# Nanobody substitutions at the surface of a UPF0235 protein

The target is COU98_01365, a small UPF0235 family protein from the bacterial candidate phyla. Its binding site spans the end of a helix, the following loop, neighbouring strands and the C-terminal tail. The binder is a 126-residue nanobody.

Target sequence: MRIFVTAKPDAKQEKIERIDENHFIVWVKEPPIKGKANQAIIKALADFFNLPKSAIQIISGFTSKQKTVEIKCFKMENK

Starting nanobody: QVQLVESGGGLVQAGDSLRLSCAASGRTYGLVIVGWFRQALGKEREFVAVIHTLLGSTYYTDSVKGRFTISRDNAKNTVYLQMNSLKPEDTAVYYCARLRTRKNHNYVNPEYYDYWGQGTQVTVSS

This is the structural model for those sequences.
């Protein structure tokens, strides 16, 4: 499943806002340097969707504020 | 900031089907994981089924597998429980609730859920 992310690095607070079903604005405190903002975006999305970070992958827009993110299938298990 | 309201309960005979609805209102974008629980008279609230509303992944208690199906309609902000082949043992008040935050993958423990609805009574006569 794919979603679109508008990234807002160097923010005062971490925040996620859902614009529509598949489009999110993600604020992260980290700068857009050496992949720091991208790693923070992955963590914020994983936390929001109750998924491990390994289920979240940026697939395009690595250096852009406009990103496409793949969310992998996750099997629910009671453990 | 989310309200969940169950509906669709009623009195039916063994073998009948019934569909419960869990309608969400308020700030529903954080409504990621929704579970159904039930409580029979004099018993503790027990887990029935859970769904990940984004991915559609589901998990069921053993006693309802193959008979009950949890589903969602995100456009209506509604989660459904289709209950087929109902048995008198399914008689209970059915509740839906939201799983609190990511840090817990224990889907069956009601202590990890919030925004509980008021419940809908399902009664199955033999």
């Amino acid at each position: 499943m794919r979603i679109f992310v508008t990234a807002k690095p160097d923010a005062k607070q971490e925040k996620i806002e859902r614009i529509d079903e598949n489009h999110f604005i993600v604020w992260v405190k980290e700068p857009p340097i050496k992949g720091k903002a991208n790693q923070a975006i992955i963590k914020a999305l994983a936390d929001f969707f109750n998924l491990p970070k390994s289920a979240i992958q940026i697939i395009s827009g690595f250096t852009s504020k406009q990103k496409t993110v793949e969310i992998k299938c996750f099997k629910m298990e009671n453990k | 900031q989310v309200q969940l309201v169950e509906s669709g309960g009623g009195l039916v005979q063994a073998g009948d089907s019934l569909r419960l609805s869990c309608a969400a209102s308020g700030r529903t974008y954080g409504l990621v994981i929704v579970g159904w629980f039930r409580q029979a008279l004099g018993k503790e609230r027990e887990f029935v089924a859970v769904i990940h509303t984004l991915l559609g992944s589901t998990y069921y208690t053993d006693s309802v597998k193959g008979r009950f199906t949890i589903s969602r309609d995100n456009a209506k902000n509604t989660v459904y429980l289709q209950m087929n082949s109902l048995k008198p043992e399914d008689t209970a008040v059915y509740y839906c609730a939201r799983l609190r935050t990511r840090k817990n993958h224990n889907y069956v423990n009601p202590e990890y859920y919030d925004y509980w609805g008021q419940g809908t009574q399902v009664t199955v006569s033999s």

Numbering runs sequentially along each chain rather than following an antibody scheme. Target residues are always identified as such; all others belong to the nanobody. Every structure and outcome here is a model prediction, untested by experiment.

Initially, CDR1 lies against target Phe48, Phe49, Asn50 and Met76. CDR2 covers a hydrophobic patch comprising target Met1, Phe49, Leu51 and Ile71 and extends to the tail. CDR3 reaches target Asp47 and the tail at Met76 to Asn78. Each variant is built from the best design so far and compared with it.

## CDR2 and the hydrophobic patch

Methionine in place of Leu54 is predicted to be neutral. Like leucine, it rests against target Met1 and Phe49, and it additionally reaches target Arg18. Either nonpolar side chain appears to suit this surface. The starting design is retained.

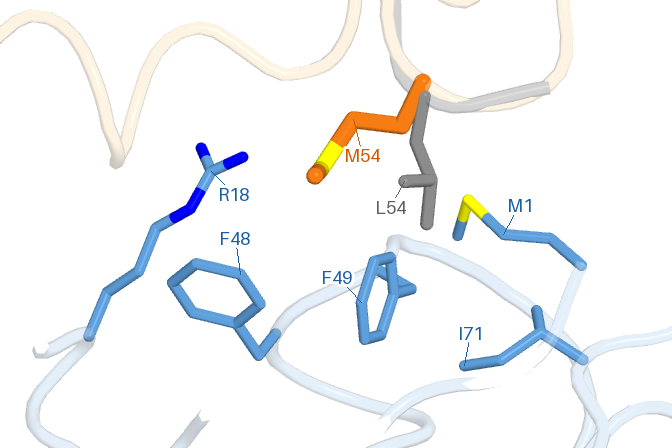
Methionine in place of Leu54 near target Met1, Arg18 and Phe49, with the old side chain gray, the new one orange and target residues blue. Each close-up shows one of several predicted models, with close polar atoms joined by dashes; only those that persist from model to model count as bonds in the text.

Asparagine in place of Ile33, tryptophan in place of His52 and isoleucines in place of Leu55 and Thr58 together give a large predicted loss. No reliable binding arrangement emerges. His52 originally hydrogen-bonds to the backbone of target Phe49, and a bulky indole may not fit there, but the four effects cannot be separated.

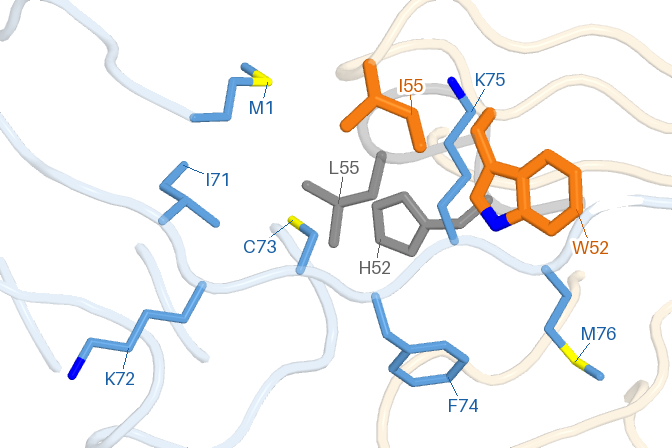
Isoleucine in place of Leu55 and tryptophan in place of His52, with target Met1, Ile71, Phe74 and Met76.

The next variant has isoleucine in place of Val50, histidine in place of Leu55, phenylalanine in place of Tyr59 and tyrosine in place of Leu99. The predicted effect is negative. Positions 50 and 59 keep their partners, and new contacts form elsewhere, but His55 only grazes target Met1 and Phe74, whereas leucine lay against target Leu51 and Ile71. Losing that nonpolar packing is a plausible cause.

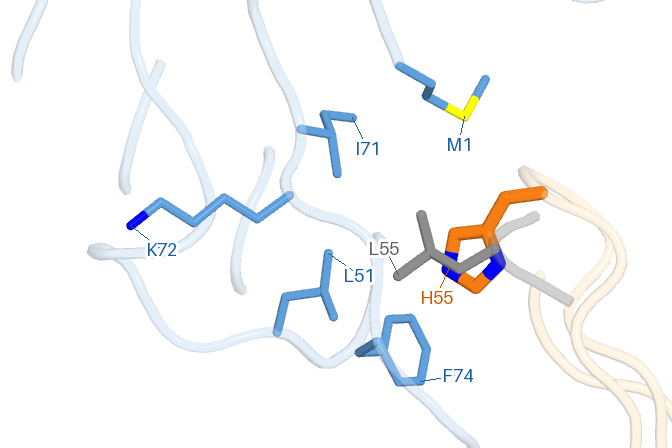
Histidine in place of Leu55, with target Met1, Leu51, Ile71 and Phe74.

Combining glutamine in place of Leu55, leucine in place of Ser57 and lysine in place of Tyr59 is predicted to be deleterious. The binder's placement becomes uncertain. Glutamine is more polar than the patch Leu55 occupies, and leucine lacks the hydroxyl with which Ser57 bonds to the backbone of target Phe74; either could contribute.

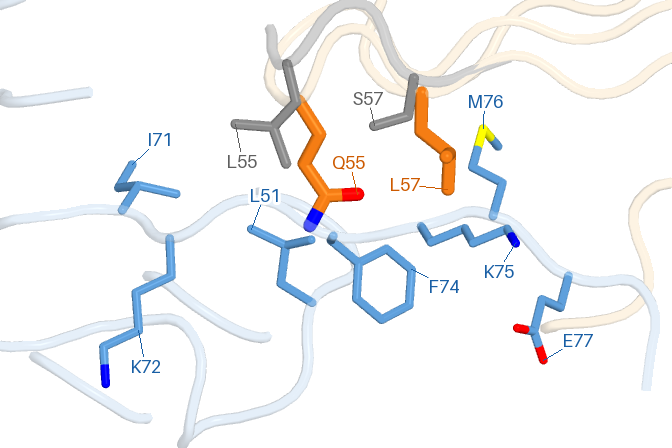
Glutamine in place of Leu55 and leucine in place of Ser57, overlaid on the earlier pose near target Leu51, Ile71, Phe74 and Met76.

## CDR1 and the adjoining loops

Leucine in place of Tyr29, serine in place of Gly30, valine in place of Ile33 and methionine in place of Leu54 yield a predicted gain. Where tyrosine touched target Phe48, Leu29 lies against target Arg18 and Asp20, and its backbone hydrogen-bonds to the arginine. Ser30 makes no lasting contact, Val33 meets target Asn50 and Met76 more lightly than isoleucine did, and Met54 keeps leucine's partners. The new strand contact is a likely contributor, although it is not isolated. This becomes the best design so far, with all four substitutions carried forward.

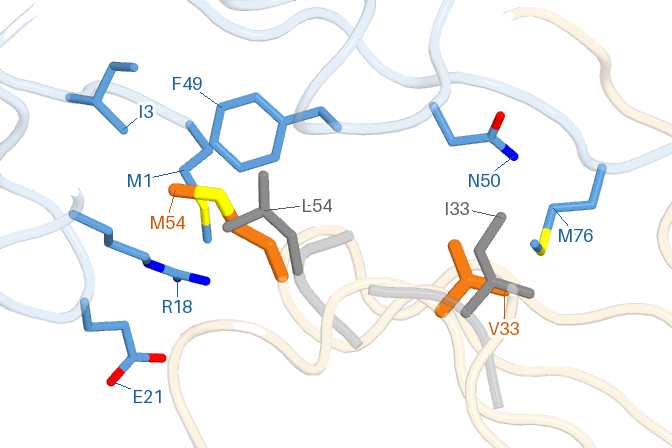
Methionine in place of Leu54 and valine in place of Ile33, with target Met1, Phe49, Asn50 and Met76.

With alanine in place of Met54, serine in place of Leu55 and isoleucine in place of Ser57, the predicted effect is strongly negative. The complex has no dependable pose. Two side chains covering the hydrophobic patch shrink while the Ser57 hydroxyl disappears, probably leaving CDR2 little to hold.

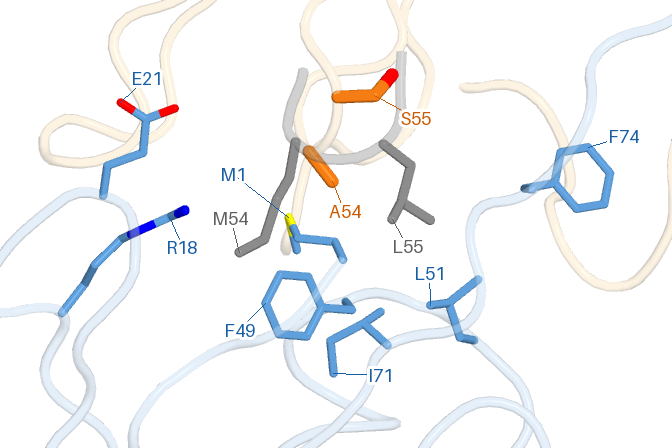
Alanine in place of Met54 and serine in place of Leu55, with target Met1, Phe49, Leu51 and Ile71.

Threonine in place of Val32, asparagine in place of Thr58, arginine in place of Lys103 and serine in place of Asn104 are predicted to be highly damaging together. Position 32 keeps target Phe49 but loses target Phe48, and position 58 stays peripheral. A backbone hydrogen bond to target Asn50 moves from position 104 to 103, while Leu29 loses its bond to target Arg18 and its contact with target Asp20. A weaker CDR1 hold may explain the result.

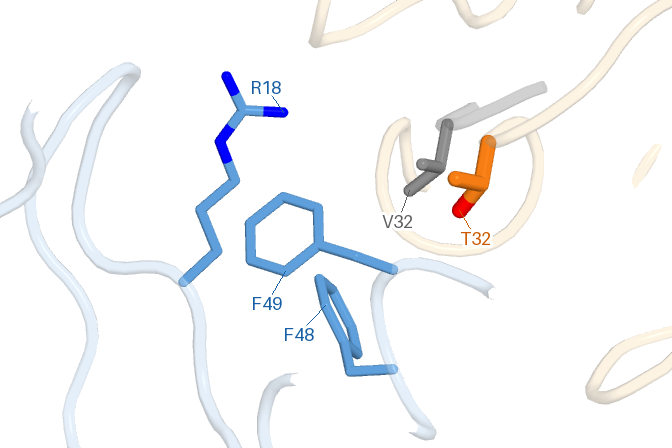
Threonine in place of Val32, with target Arg18, Phe48 and Phe49.

A variant with leucine in place of His52, phenylalanine in place of Leu99 and serine in place of Arg102 shows a large predicted loss. It cannot be placed reliably on the target. Leu99 and Arg102 made only glancing contacts, so suspicion falls on position 52, where leucine cannot reproduce the hydrogen bond to the backbone of target Phe49.

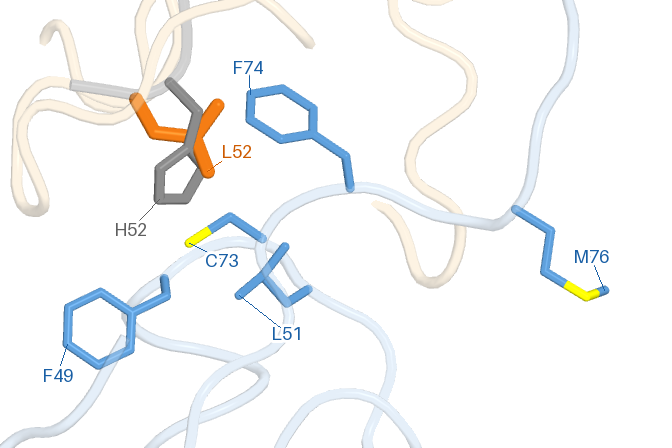
Leucine in place of His52, with target Phe49, Leu51 and Met76.

## The margins of the site and the target's tail

Valine in place of Ile51 is predicted to be tolerated. Both side chains merely brush target Met76, consistent with a minor interface role. Tyr59 loses contact with target Met76 and Glu77 at no apparent cost. The substitution is not carried forward.

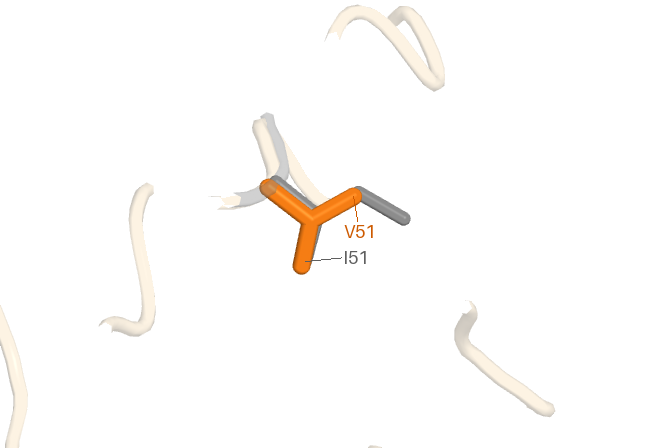
Valine in place of Ile51, with no target residue close enough to be shown.

For histidine in place of Arg102, the predicted effect is neutral. Arginine only skims target Asp47 and Asn50, whereas histidine rests against the aspartate and forms a backbone-to-backbone hydrogen bond with it. These closer contacts bring no net advantage, and Arg102 stays.

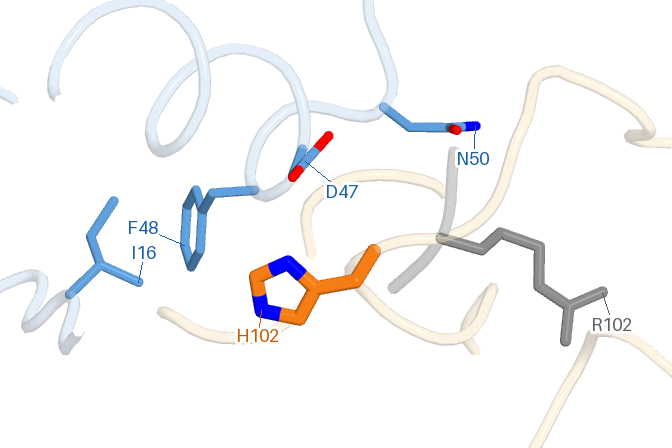
Histidine in place of Arg102, with target Asp47, Phe48 and Asn50.

Tyrosine in place of Leu29, alanine in place of Leu99 and isoleucine in place of Val108 produce a large predicted loss. No trustworthy pose remains. The changes affect the residue holding target Arg18 and Asp20, a light contact with target Asn50 and packing against target Asn78. Tyr29 is compatible with the starting complex, so its return alone may not explain the result.

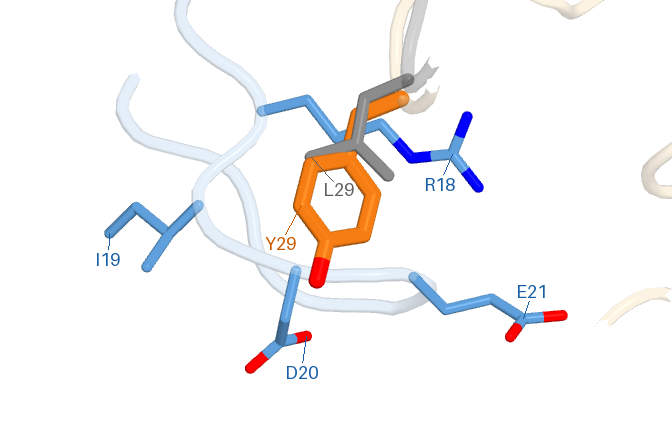
Tyrosine in place of Leu29, beside target Arg18 to Glu21.

Tryptophan in place of Val32, threonine in place of Leu99 and tryptophan in place of Tyr107 are jointly predicted to be deleterious. The binder shifts. Position 32 trades target Phe48 and Phe49 for target Asn50, position 107 trades target Met76 and Glu77 for target Phe74, and Thr99 has no stable partner. Leu29 also leaves the strand. The larger rings may be too bulky for the previous arrangement.

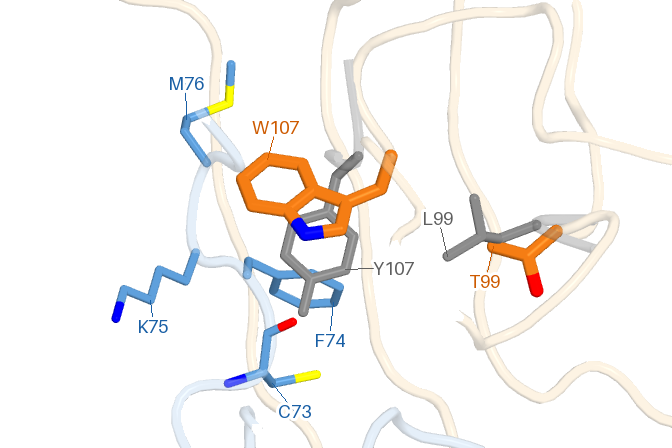
Tryptophan in place of Tyr107 and threonine in place of Leu99, with the old binder overlaid on the new pose near target Phe74 and Met76.

Tyrosine in place of Ser57 alone gives a predicted loss. Serine bonds to the backbone of target Phe74 and touches target Met76. Tyrosine instead bonds to the backbones of target Met1 and Ile71 and lies along target Ile71 to Phe74, but the binder moves and Leu29 loses target Arg18 and Asp20. Local gains apparently fail to repay the disruption elsewhere.

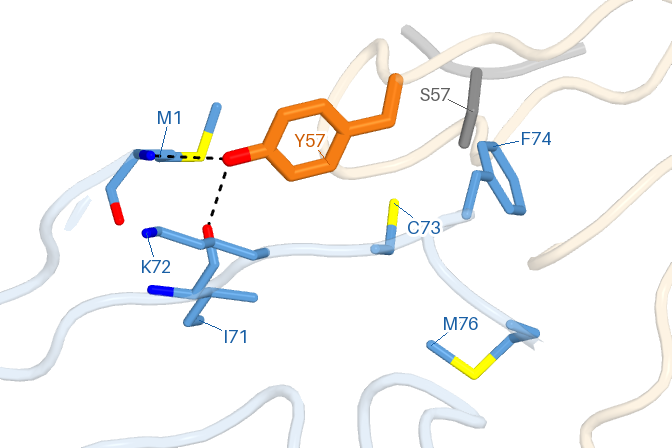
Tyrosine in place of Ser57, with target Met1, Ile71, Phe74 and Met76.

## The helix end and the loops around it

Glycine in place of Arg102 is predicted to be beneficial. A glancing contact becomes a backbone-to-backbone hydrogen bond with target Asp47. In addition, the Arg100 backbone bonds to target Asn50, and Val33 settles against target Asn50 and Met76. Histidine made the same Asp47 bond without a gain, so the advantage may come from glycine letting the surrounding loop fit more closely. This variant becomes the best design so far.

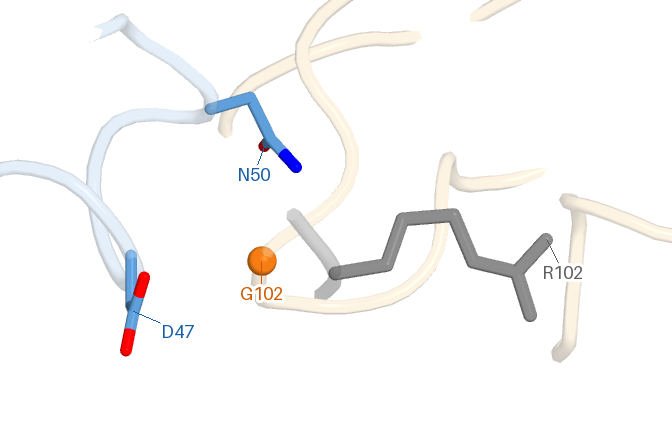
Glycine in place of Arg102, with target Asp47 and Asn50.

With tyrosine in place of Val33, a large loss is predicted. Tyrosine keeps valine's contacts with target Asn50 and Met76 and adds a hydrogen bond to the asparagine's backbone. However, Val50 loses target Met76, and both Leu99 and Arg100 lose their interactions with target Asn50. Despite some new contacts elsewhere, the ring seems to crowd out its neighbours.

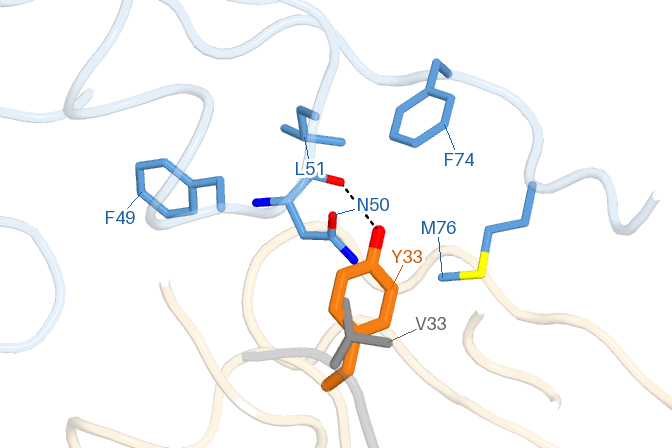
Tyrosine in place of Val33, with target Phe49, Asn50 and Met76.

Leucine in place of Thr53, glutamine in place of Thr101 and isoleucine in place of Lys103 have a positive predicted effect. Position 53 still makes no persistent contact, position 101 moves from target Asp47 to target Phe48, and position 103 keeps its backbone bond to target Asn50. Removing a positive charge that earlier sat near target Lys43 could help, but the contacts do not settle the cause. All three substitutions enter the best design so far.

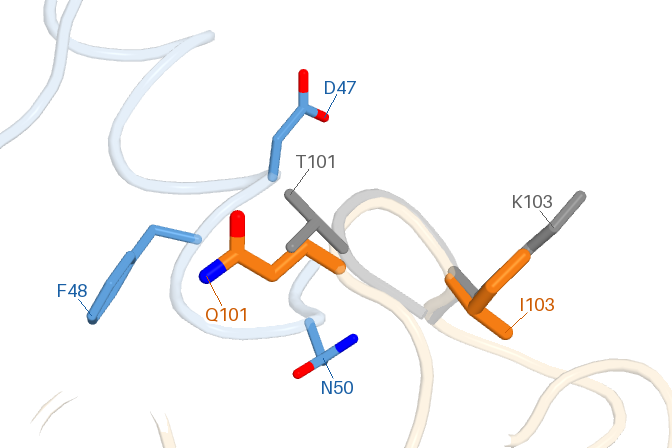
Glutamine in place of Thr101 and isoleucine in place of Lys103, with target Asp47, Phe48 and Asn50.

Threonine in place of Val32, now on its own, is predicted to be damaging. It retains contact with target Phe48 and Phe49 and adds hydrogen bonds to the target's Phe48 backbone and Asn50. Because the two side chains are similar in size, the loss suggests that this aromatic surface prefers a methyl group to a hydroxyl.

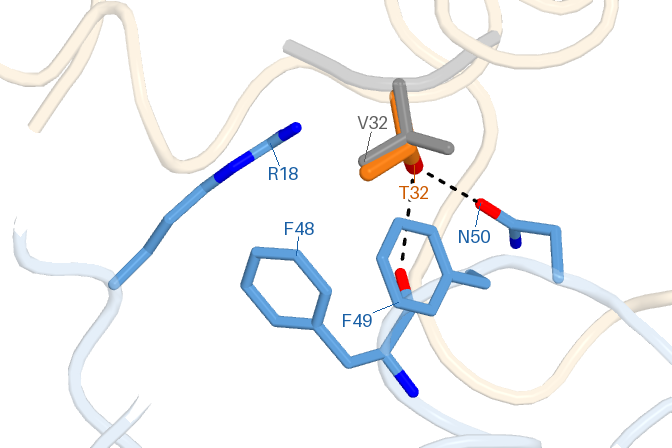
Threonine in place of Val32, with target Phe48, Phe49 and Asn50.

Isoleucine in place of Leu29, leucine in place of Tyr59 and serine in place of Tyr107 result in a large predicted loss. Ile29 still touches target Arg18 but loses both the hydrogen bond and target Asp20. Leu59 hardly reaches target Met76 to Asn78, and Ser107 exchanges packing against target Met76 and Glu77 for a bond to the glutamate's backbone. Both ends of the interface appear to loosen.

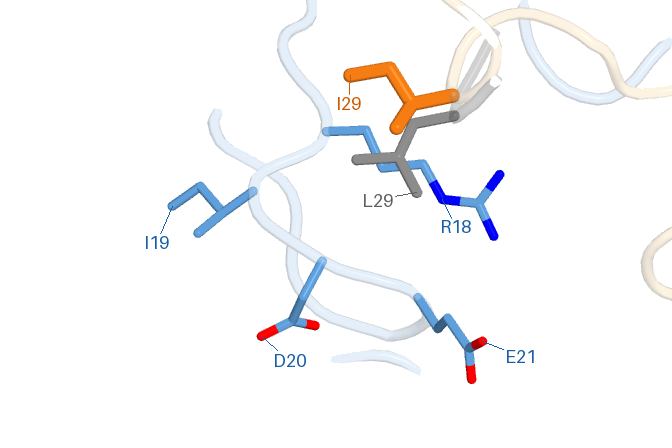
Isoleucine in place of Leu29, beside target Arg18 to Glu21.

Serine in place of Ile51, tyrosine in place of Leu99, aspartate in place of Gly102 and lysine in place of Asn106 are predicted to be strongly deleterious. Ser51 stays peripheral, the Tyr99 backbone bonds to target Asn50, and Lys106 reaches target Lys79. Asp102 lies against target Leu51 without the bond to target Asp47, and Leu29 again leaves the strand. Repulsion between the aspartates may contribute, though no substitution is isolated.

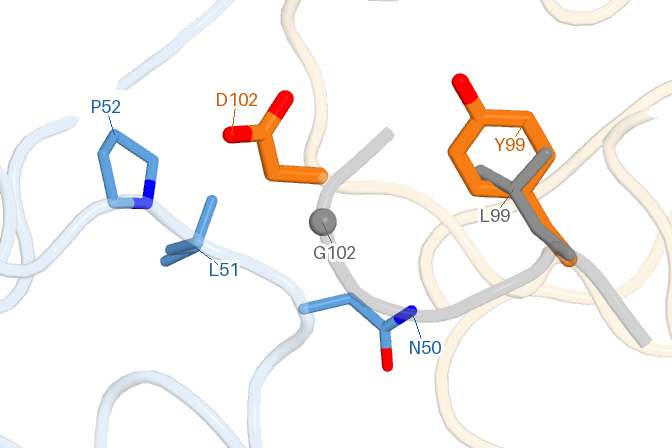
Aspartate in place of Gly102 and tyrosine in place of Leu99, with the old binder overlaid on the new pose near target Asn50, Leu51 and Pro52.

## The complete interface

The best design overall carries Leu29, Ser30, Val33, Leu53, Met54, Gln101, Gly102 and Ile103. It shows a large predicted gain over the starting nanobody, and its interface is modelled with confidence.

Final nanobody: QVQLVESGGGLVQAGDSLRLSCAASGRTLSLVVVGWFRQALGKEREFVAVIHLMLGSTYYTDSVKGRFTISRDNAKNTVYLQMNSLKPEDTAVYYCARLRQGINHNYVNPEYYDYWGQGTQVTVSS

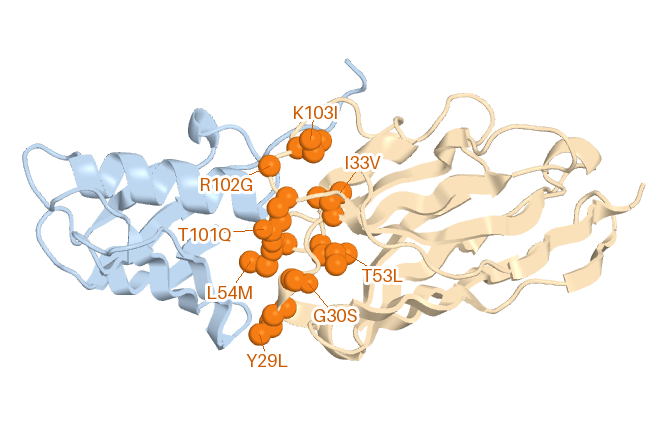
The final complex, with the target pale blue, the binder pale orange and side chains that differ from the start shown as orange spheres.

The predictions favor nonpolar side chains over the target's hydrophobic surface: valine at 32 against target Phe48 and Phe49, leucine or methionine at 54 against target Met1 and Phe49, and leucine at 55 against target Leu51 and Ile71. A compact aliphatic residue at 33 and glycine at 102 appear to let CDR3 form its backbone hydrogen bonds with target Asp47 and Asn50.

The favored design also keeps His52 and Ser57 bonded to the target backbone, Leu29 on target Arg18 and Asp20, and Tyr59 and Tyr107 along the tail. Apart from Ser57, the support for these residues, as for Leu55, comes from combined substitutions and is less certain.

The clearest things to avoid are tyrosine at 33 or 57 and threonine at 32. Each adds hydrogen bonds yet gives a predicted loss, suggesting that on this target a new bond is not worth displacing neighbouring contacts or putting a polar group against the aromatic surface.